Researcher: Let's begin with the design as it stands. The target is triose-phosphate isomerase from Enterobacteriaceae, and the binder is a 64-residue miniprotein.

Target: MTPIWLGTSWKMNKPLSQAMAWCETLAARMPEGCHPAIQPFVIPPFTAIQPVSHFLQTHQLPLLTGAQNMHEADQGAWTGEISAAMLAETGATLVELGHSERRAAFNESDAAINRKVHSDLGHGLR
Starting binder: MSDDDEYILAEVDDDAFLELFSEIDEFYDLARRAEEAARNGGGRLILTDDDGNEYTVEVRRRRQ

Predicted complex (target, then binder):
């Protein structure tokens, strides 16, 4: 059966209080069983990745957490950017690369957008 | 050359995402409809809840 990745990106939305309210609502609505072919996921802004990932883990919710962006370098003088190593410790396993809103807003190249994250961090979703 | 890494990407707004998990039968219906949409080249699904609210789910077939 072909896997179905069902998810949502918050884009530039939800300060932490709203992020946690969203998580509480999800926990209240999530059924005990999940369709065997569906892998749900959520892509918060950087500020909410770790709190959301922690909430999902402690409430045993079957969602993966991802990042909206990731820099291609492992480290360096890339002020304001976020590397795979930084994301790995937040619990994120996915990166949403090549999103059209981001490409238009930040003039990102296809090469930078298409760089894959290490296998422990999950998939480049588009 | 291999097709064994294919998956279906179903994307939805954050508000609508919470509504998709209200009942197990709607969850299974979404899975069936997403597979149908993907076989037909992708597109938009319009889902309606018991209150008549409509949700758009964007469906695409993807390869890893």
């Amino acid at each position: 059966m072909t896997p179905i990745w069902l998810g949502t990106s918050w884009k530039m939305n939800k300060p932490l209080s709203q992020a946690m309210a969203w998580c509480e609502t999800l926990a209240a609505r999530m059924p005990e069983g999940c369709h065997p072919a569906i892998q749900p996921f959520v892509i918060p802004p950087f500020t909410a990745i770790q709190p959301v990932s922690h909430f999902l883990q402690t409430h045993q919710l079957p969602l993966l957490t991802g990042a909206q962006n990731m820099h291609e370098a492992d480290q360096g003088a890339w002020t304001g950017e976020i590397s795979a190593a930084m994301l790995a410790e937040t619990g994120a396993t996915l990166v949403e690369l090549g999103h059209s809103e981001r490409r238009a807003a930040f003039n990102e190249s296809d090469a930078a957008i298409n760089r894959k994250v290490h296998s422990d961090l999950g998939h480049g979703l588009r | 050359m291999s097709d064994d890494d294919e998956y279906i990407l179903a994307e939805v707004d954050d508000d609508a995402f919470l509504e998709l998990f209200s009942e197990i039968d709607e969850f299974y219906d979404l899975a069936r409809r997403a597979e149908e949409a993907a076989r037909n080249g992708g597109g938009r699904l319009i889902l309606t809840d018991d209150d008549g609210n409509e949700y758009t789910v964007e469906v695409r077939r993807r390869r890893q």

How does the binder sit?

Modeller: Its first strand, Y7 to A10, runs beside the target strand holding I4 to T8. Binder residues I8, A10 and V12 share backbone hydrogen bonds with target P3, W5 and G7. The first helix lays F17, L18, L20 and F21 over a greasy patch that includes target L6, W22 and L26, while D14 and E19 form salt bridges with target K14 and R29. From the second helix, F27, Y28 and A31 reach target H35 and its neighbours. One caution: structures and binding changes alike are computed, not measured.

Researcher: Step 1 is F17->L, on the first helix. F17 covers target L6, G7, T8, W22 and L63. What happens?

Modeller: The substitution scores above the starting design, so L17 is carried forward in the current lead. L17 still touches L6, G7, T8 and W22, giving up only L63, and binder V12 now meets L6 as well. Perhaps the smaller side chain simply fits this greasy spot with less crowding.

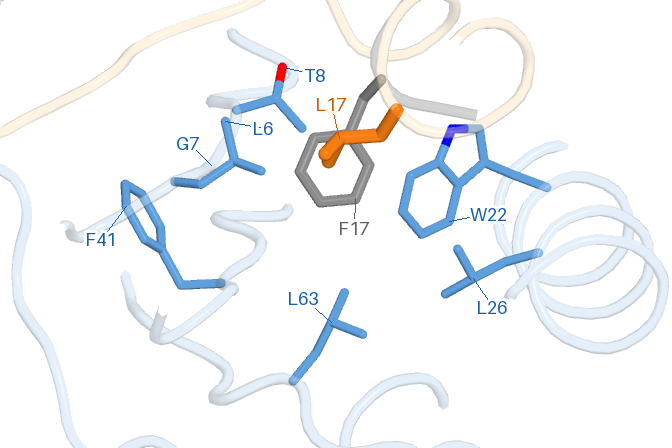
F17->L in close-up, with the old side chain gray, the new one orange and target residues including L6, G7, T8 and W22 blue. Each close-up shows one of several predicted models, with close polar atoms joined by dashes; some don't hold up in repeat predictions, and the text doesn't count them.

Researcher: Step 2 pairs Y7->F on the first strand with A34->M on the second helix. Y7 lies against target P3 and W5; A34 only grazes I4.

Modeller: Together they come out behind in the prediction, and the current lead stays. F7 keeps both of Y7's neighbours, and M34 gains a real contact with I4. Elsewhere, though, V12 loses L6 and I24 loses C34. The longer methionine may disturb the fit nearby, but the pair can't show which substitution costs more.

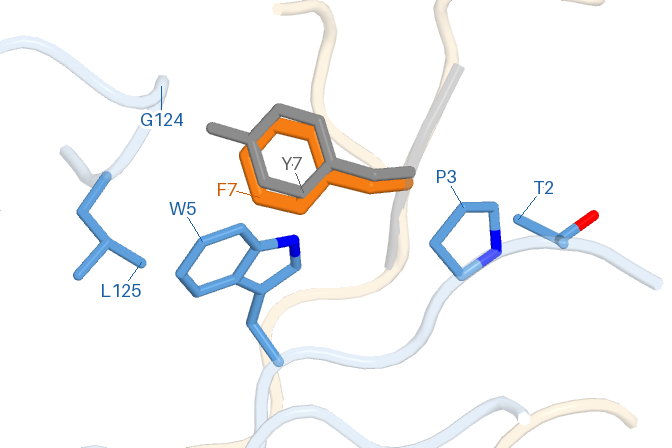
Y7->F in close-up, beside target P3 and W5.

Researcher: Step 3 combines A10->L, on the first strand, with L30->D, on the second helix. Both old residues touch target L6, and A10 also bonds through its backbone to W5 and G7.

Modeller: This pair is disfavored by the calculation, so neither substitution is kept. L10 holds the backbone bonds and adds I4 to its contacts, but D30 has no steady partner on the target, and the whole binder shifts. An acidic side chain is a poor match for greasy L6, which is a likely part of the cost; A10->L could contribute too.

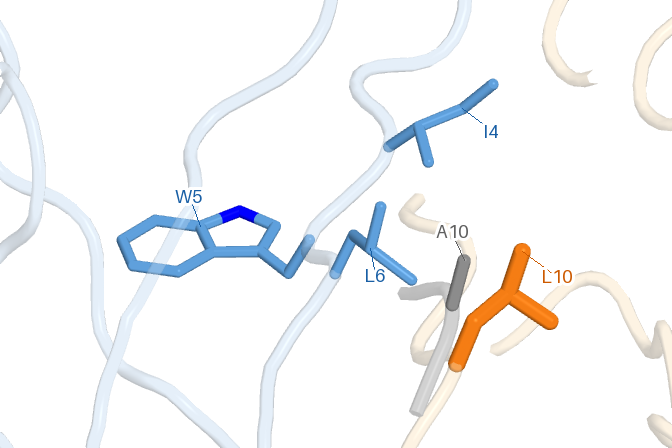
A10->L in close-up, with target I4, W5 and L6.

Researcher: Step 4 takes Y7->F by itself. The tyrosine rests on target P3 and W5. Does its hydroxyl matter?

Modeller: Apparently so: predicted affinity decreases, and Y7 stays in the current lead. F7 touches the same two residues, so the listed contacts don't explain the drop. The only chemical difference is the lost hydroxyl, which suggests that this polar group helps in some way the contacts don't capture.

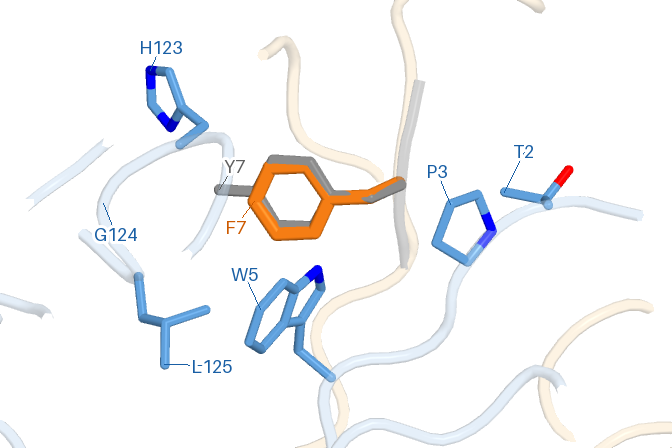
Y7->F as a single substitution, with target P3, W5 and H123 among the residues drawn.

Researcher: Step 5 is F21->I on the first helix plus A31->R on the second. In the current lead, F21 sits against target L6, and A31 against H35 and I38.

Modeller: The double substitution scores far below the current lead and is dropped. I21 finds M30, C34 and P40. R31 swings to M1 and I4 and bonds to the backbone of T2, while the first strand loses contacts, including a backbone bond between I8 and P3. One plausible reason is that a long, charged arginine is awkward where a small alanine sat among greasy residues, though the two effects can't be separated.

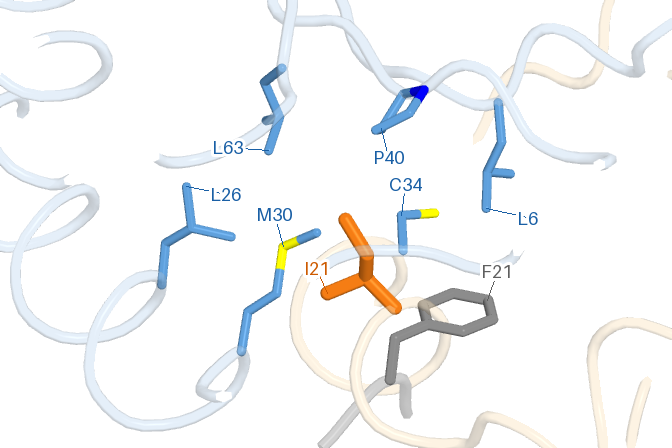
F21->I in close-up, with target L6, M30, C34 and P40.

Researcher: Step 6 joins E6->R, at the start of the first strand, to L30->I on the second helix. E6 brushes target T2 and P3, and L30 covers L6.

Modeller: It is predicted to impair binding, so the current lead is unchanged. R6 brushes the same two residues as before. I30 loses its steady contact with L6, the binder shifts, and F27 trades M30, P31 and C34 for I4. Isoleucine is as greasy as leucine but shaped differently, so shape may matter at position 30; the arginine's share is unknown.

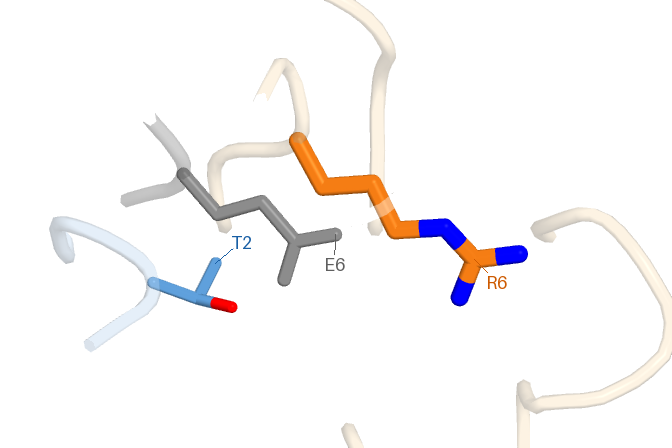
E6->R in close-up, near target T2.

Researcher: Step 7 returns to the first helix with F21->L alone. F21 still rests on target L6.

Modeller: On its own, this substitution comes out behind, and F21 stays. L21 reaches M30, P40 and L63, which looks like a good greasy setting. Meanwhile F27, on the second helix, loses M30 and P31 and picks up H35. Perhaps leucine's gains are offset by the poorer placement of that neighbouring phenylalanine.

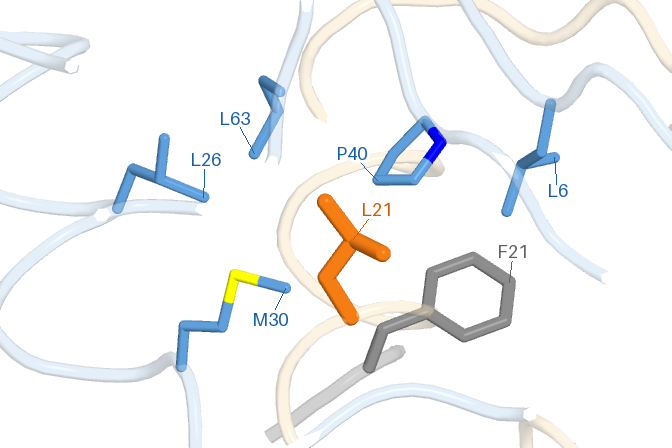
F21->L in close-up, with target L6, M30, P40 and L63.

Researcher: Step 8 shortens an acid: E19->D, on the first helix. E19 forms a salt bridge with target R29.

Modeller: The calculation disfavors it, and E19 remains. D19 keeps the salt bridge, and contacts even appear elsewhere, with Y7, R60 and R62 reaching the stretch from K116 to D120. The contact list therefore doesn't account for the result. Aspartate carries the same charge on a shorter side chain, so it may reach R29 less comfortably.

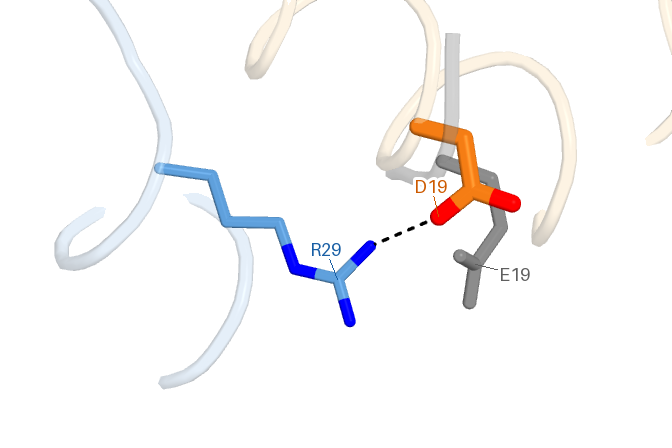
E19->D in close-up, facing target R29.

Researcher: Step 9 is D13->Y, in the loop before the first helix, with A31->I on the second helix. D13 barely meets target T8; A31 lies against H35 and I38.

Modeller: Predicted affinity decreases by a large margin, and both substitutions are discarded. Y13 meets T8 no better than D13 did. I31 keeps H35 and I38 and adds I4, yet V12 loses L6, I24 loses C34 and F27 loses M30. The bulkier isoleucine may push neighbouring contacts out of place, but the tyrosine can't be cleared of blame.

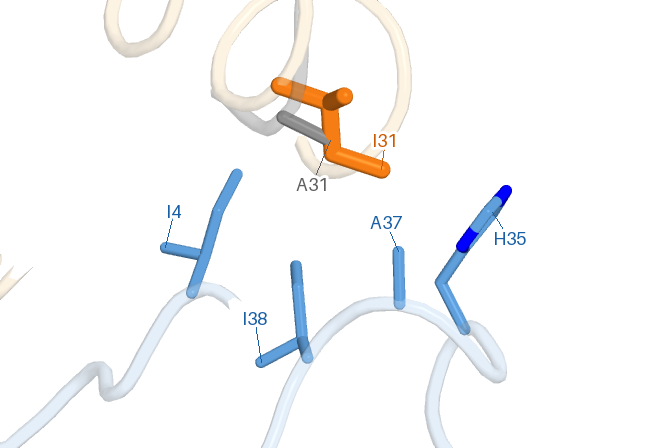
A31->I in close-up, with target I4, H35 and I38.

Researcher: Step 10 tries L17->I on the first helix with I24->Y on the second. L17 covers target L6, G7, T8 and W22, while I24 touches G33 and C34.

Modeller: This pair scores below the current lead, so L17 and I24 both stay. I17 loses L6, and Y24 swaps its two contacts for P31. D15 does gain a salt bridge with K14, evidently not enough to compensate. Leucine may suit the patch around L6 better than branched isoleucine, though Y24 could be responsible instead.

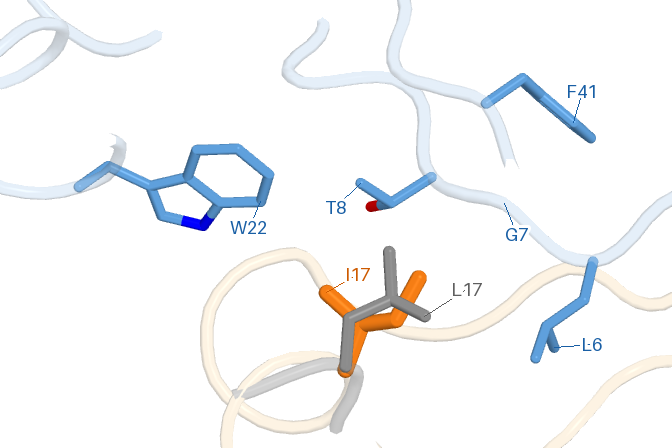
L17->I in close-up, with target L6, G7, T8 and W22.

Researcher: Step 11 brings back F21->L, now with F27->Q on the second helix. F21 sits on target L6, and F27 covers L6, M30, P31, C34 and I38.

Modeller: The pair scores far above the current lead, so L21 and Q27 are carried forward alongside L17. L21 settles among L26, M30, P40 and L63. Q27 gives up most of the greasy contacts, keeps I38 and bonds to the backbone of H35; nearby, S22 now bonds to R29. Since F21->L fails alone, its benefit seems to depend on the residue at 27, perhaps because glutamine is less greasy and leaves leucine that role. F27->Q alone is untested.

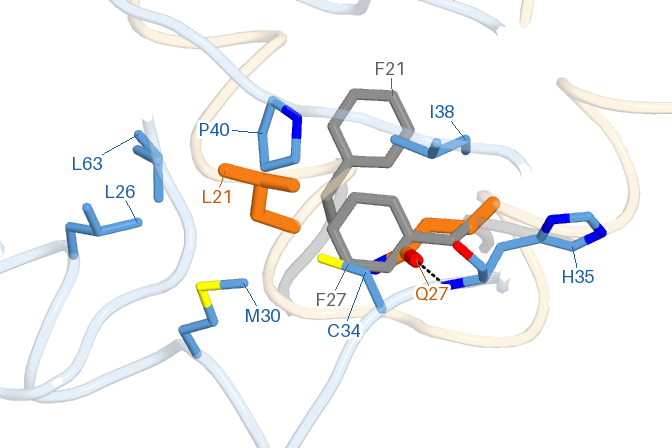
F21->L and F27->Q together, with target L26, M30, H35, I38, P40 and L63.

Researcher: Step 12 is I24->R on the second helix with R62->E on the third strand. I24 touches target C34, and R62 has no steady contact.

Modeller: The prediction puts this level with the current lead, so neither substitution is adopted. R24 still touches C34 and bonds to the backbone of E32 and G33, while E62 remains without a partner. D14 loses its backbone bond to T8. The new polar bonds may merely balance what is lost.

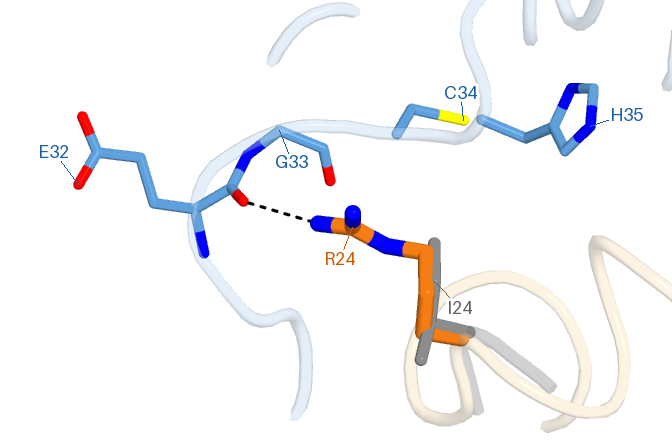
I24->R in close-up, with target E32, G33 and C34.

Researcher: Step 13 combines Y7->F with D14->A at the start of the first helix. Y7 rests on target P3 and W5. D14 has a salt bridge with K14, lies against W22 and bonds through its backbone to T8 and W22.

Modeller: Together they are predicted to impair binding, and the current lead holds. F7 keeps its contacts, and A14 keeps the backbone bonds, but the salt bridge disappears. An uncharged alanine can't answer the positive charge of K14, which may add to the cost. Y7->F already counts against a design by itself, so the share due to A14 is unclear.

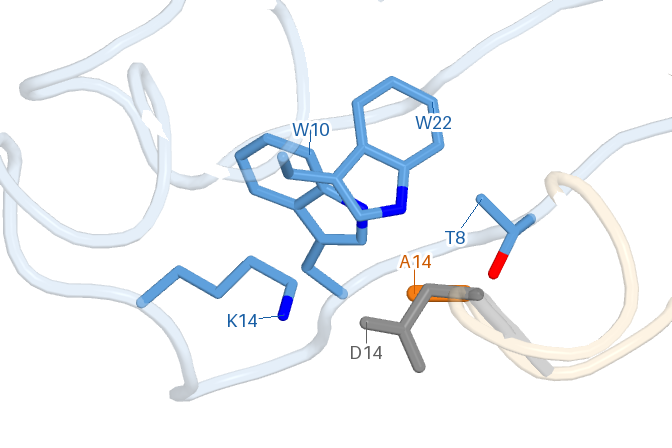
D14->A in close-up, with target T8, K14 and W22.

Researcher: Step 14 is E6->T, at the edge of the first strand. E6 has only light contact with target T2 and P3.

Modeller: It makes essentially no difference in the calculation, and E6 is retained. T6 has the same light contact. With so little touching the target, the side chain here probably has little influence.

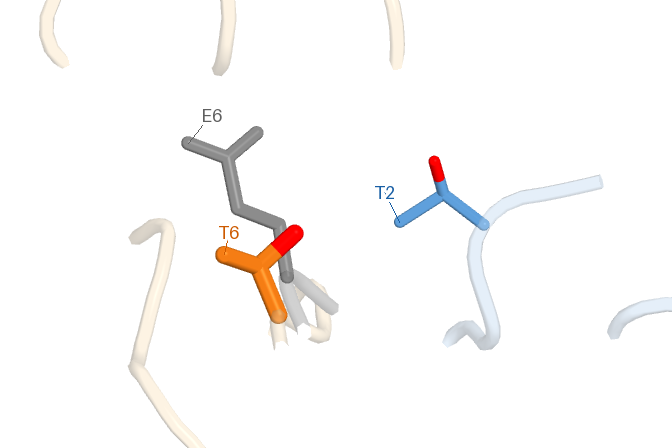
E6->T in close-up, beside target T2.

Researcher: Step 15 puts I24->R together with A34->M, both on the second helix. I24 contacts target C34, and A34 skims I4.

Modeller: The combination comes out far behind, and the current lead is kept. R24 bonds to the backbone of E32, and M34 contacts I4, but L21 loses L26 and L63, and S22 loses its bond to R29. R24 costs nothing when paired with R62->E, so suspicion falls on the bulkier M34, without proof.

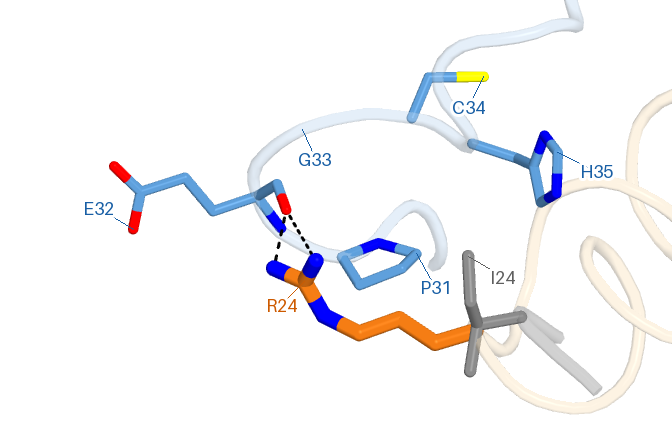
I24->R in close-up, with target E32, G33, C34 and H35.

Researcher: Step 16 reverses a charge on the first strand: E11->R. E11 lies near target E96, like charge facing like.

Modeller: The result is a near tie, so E11 stays. R11 only skims G7 and forms no salt bridge with E96. Removing the repulsion apparently brings little, perhaps because that charge pair was weak to begin with.

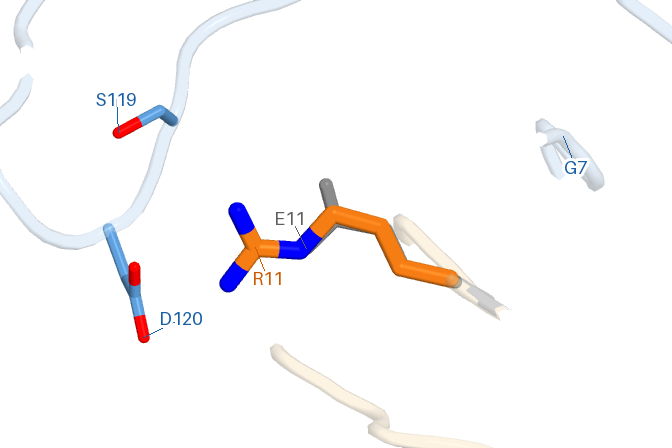
E11->R in close-up, with target G7, S119 and D120.

Researcher: Which design leads overall?

Modeller: The one from step 11, carrying F17->L, F21->L and F27->Q. It scores far above the starting design, and its predicted interface is confident.

Final binder: MSDDDEYILAEVDDDALLELLSEIDEQYDLARRAEEAARNGGGRLILTDDDGNEYTVEVRRRRQ

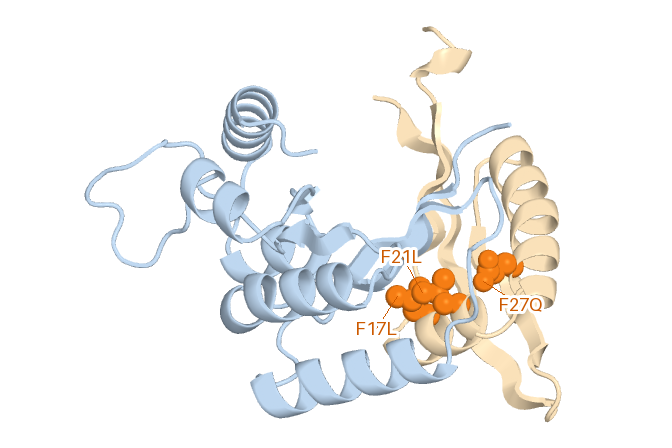
The whole final complex, with the target pale blue, the binder pale orange and the side chains that differ from the start shown as orange spheres.

Researcher: So what does this target want from a binder?

Modeller: The predictions favor a strand pairing with the backbone of target P3, W5 and G7, with tyrosine kept at 7. On the first helix, they favor leucine at 17 over phenylalanine, and leucine at 21 when glutamine sits at 27. Glutamate at 19 is preferred over aspartate opposite R29, and an acid at 14 makes sense facing K14, though that isn't isolated.

On the second helix, keep leucine at 30 and small alanines at 31 and 34. Every replacement tried there loses, but always in company, so that advice is tentative. Position 24 accepts arginine in one pairing, while 6 and 11 tolerate single changes with little effect. Above all, avoid judging 21 and 27 separately, and don't assume that extra contacts mean stronger predicted binding: M34 and I31 both gain contacts in designs that fall behind.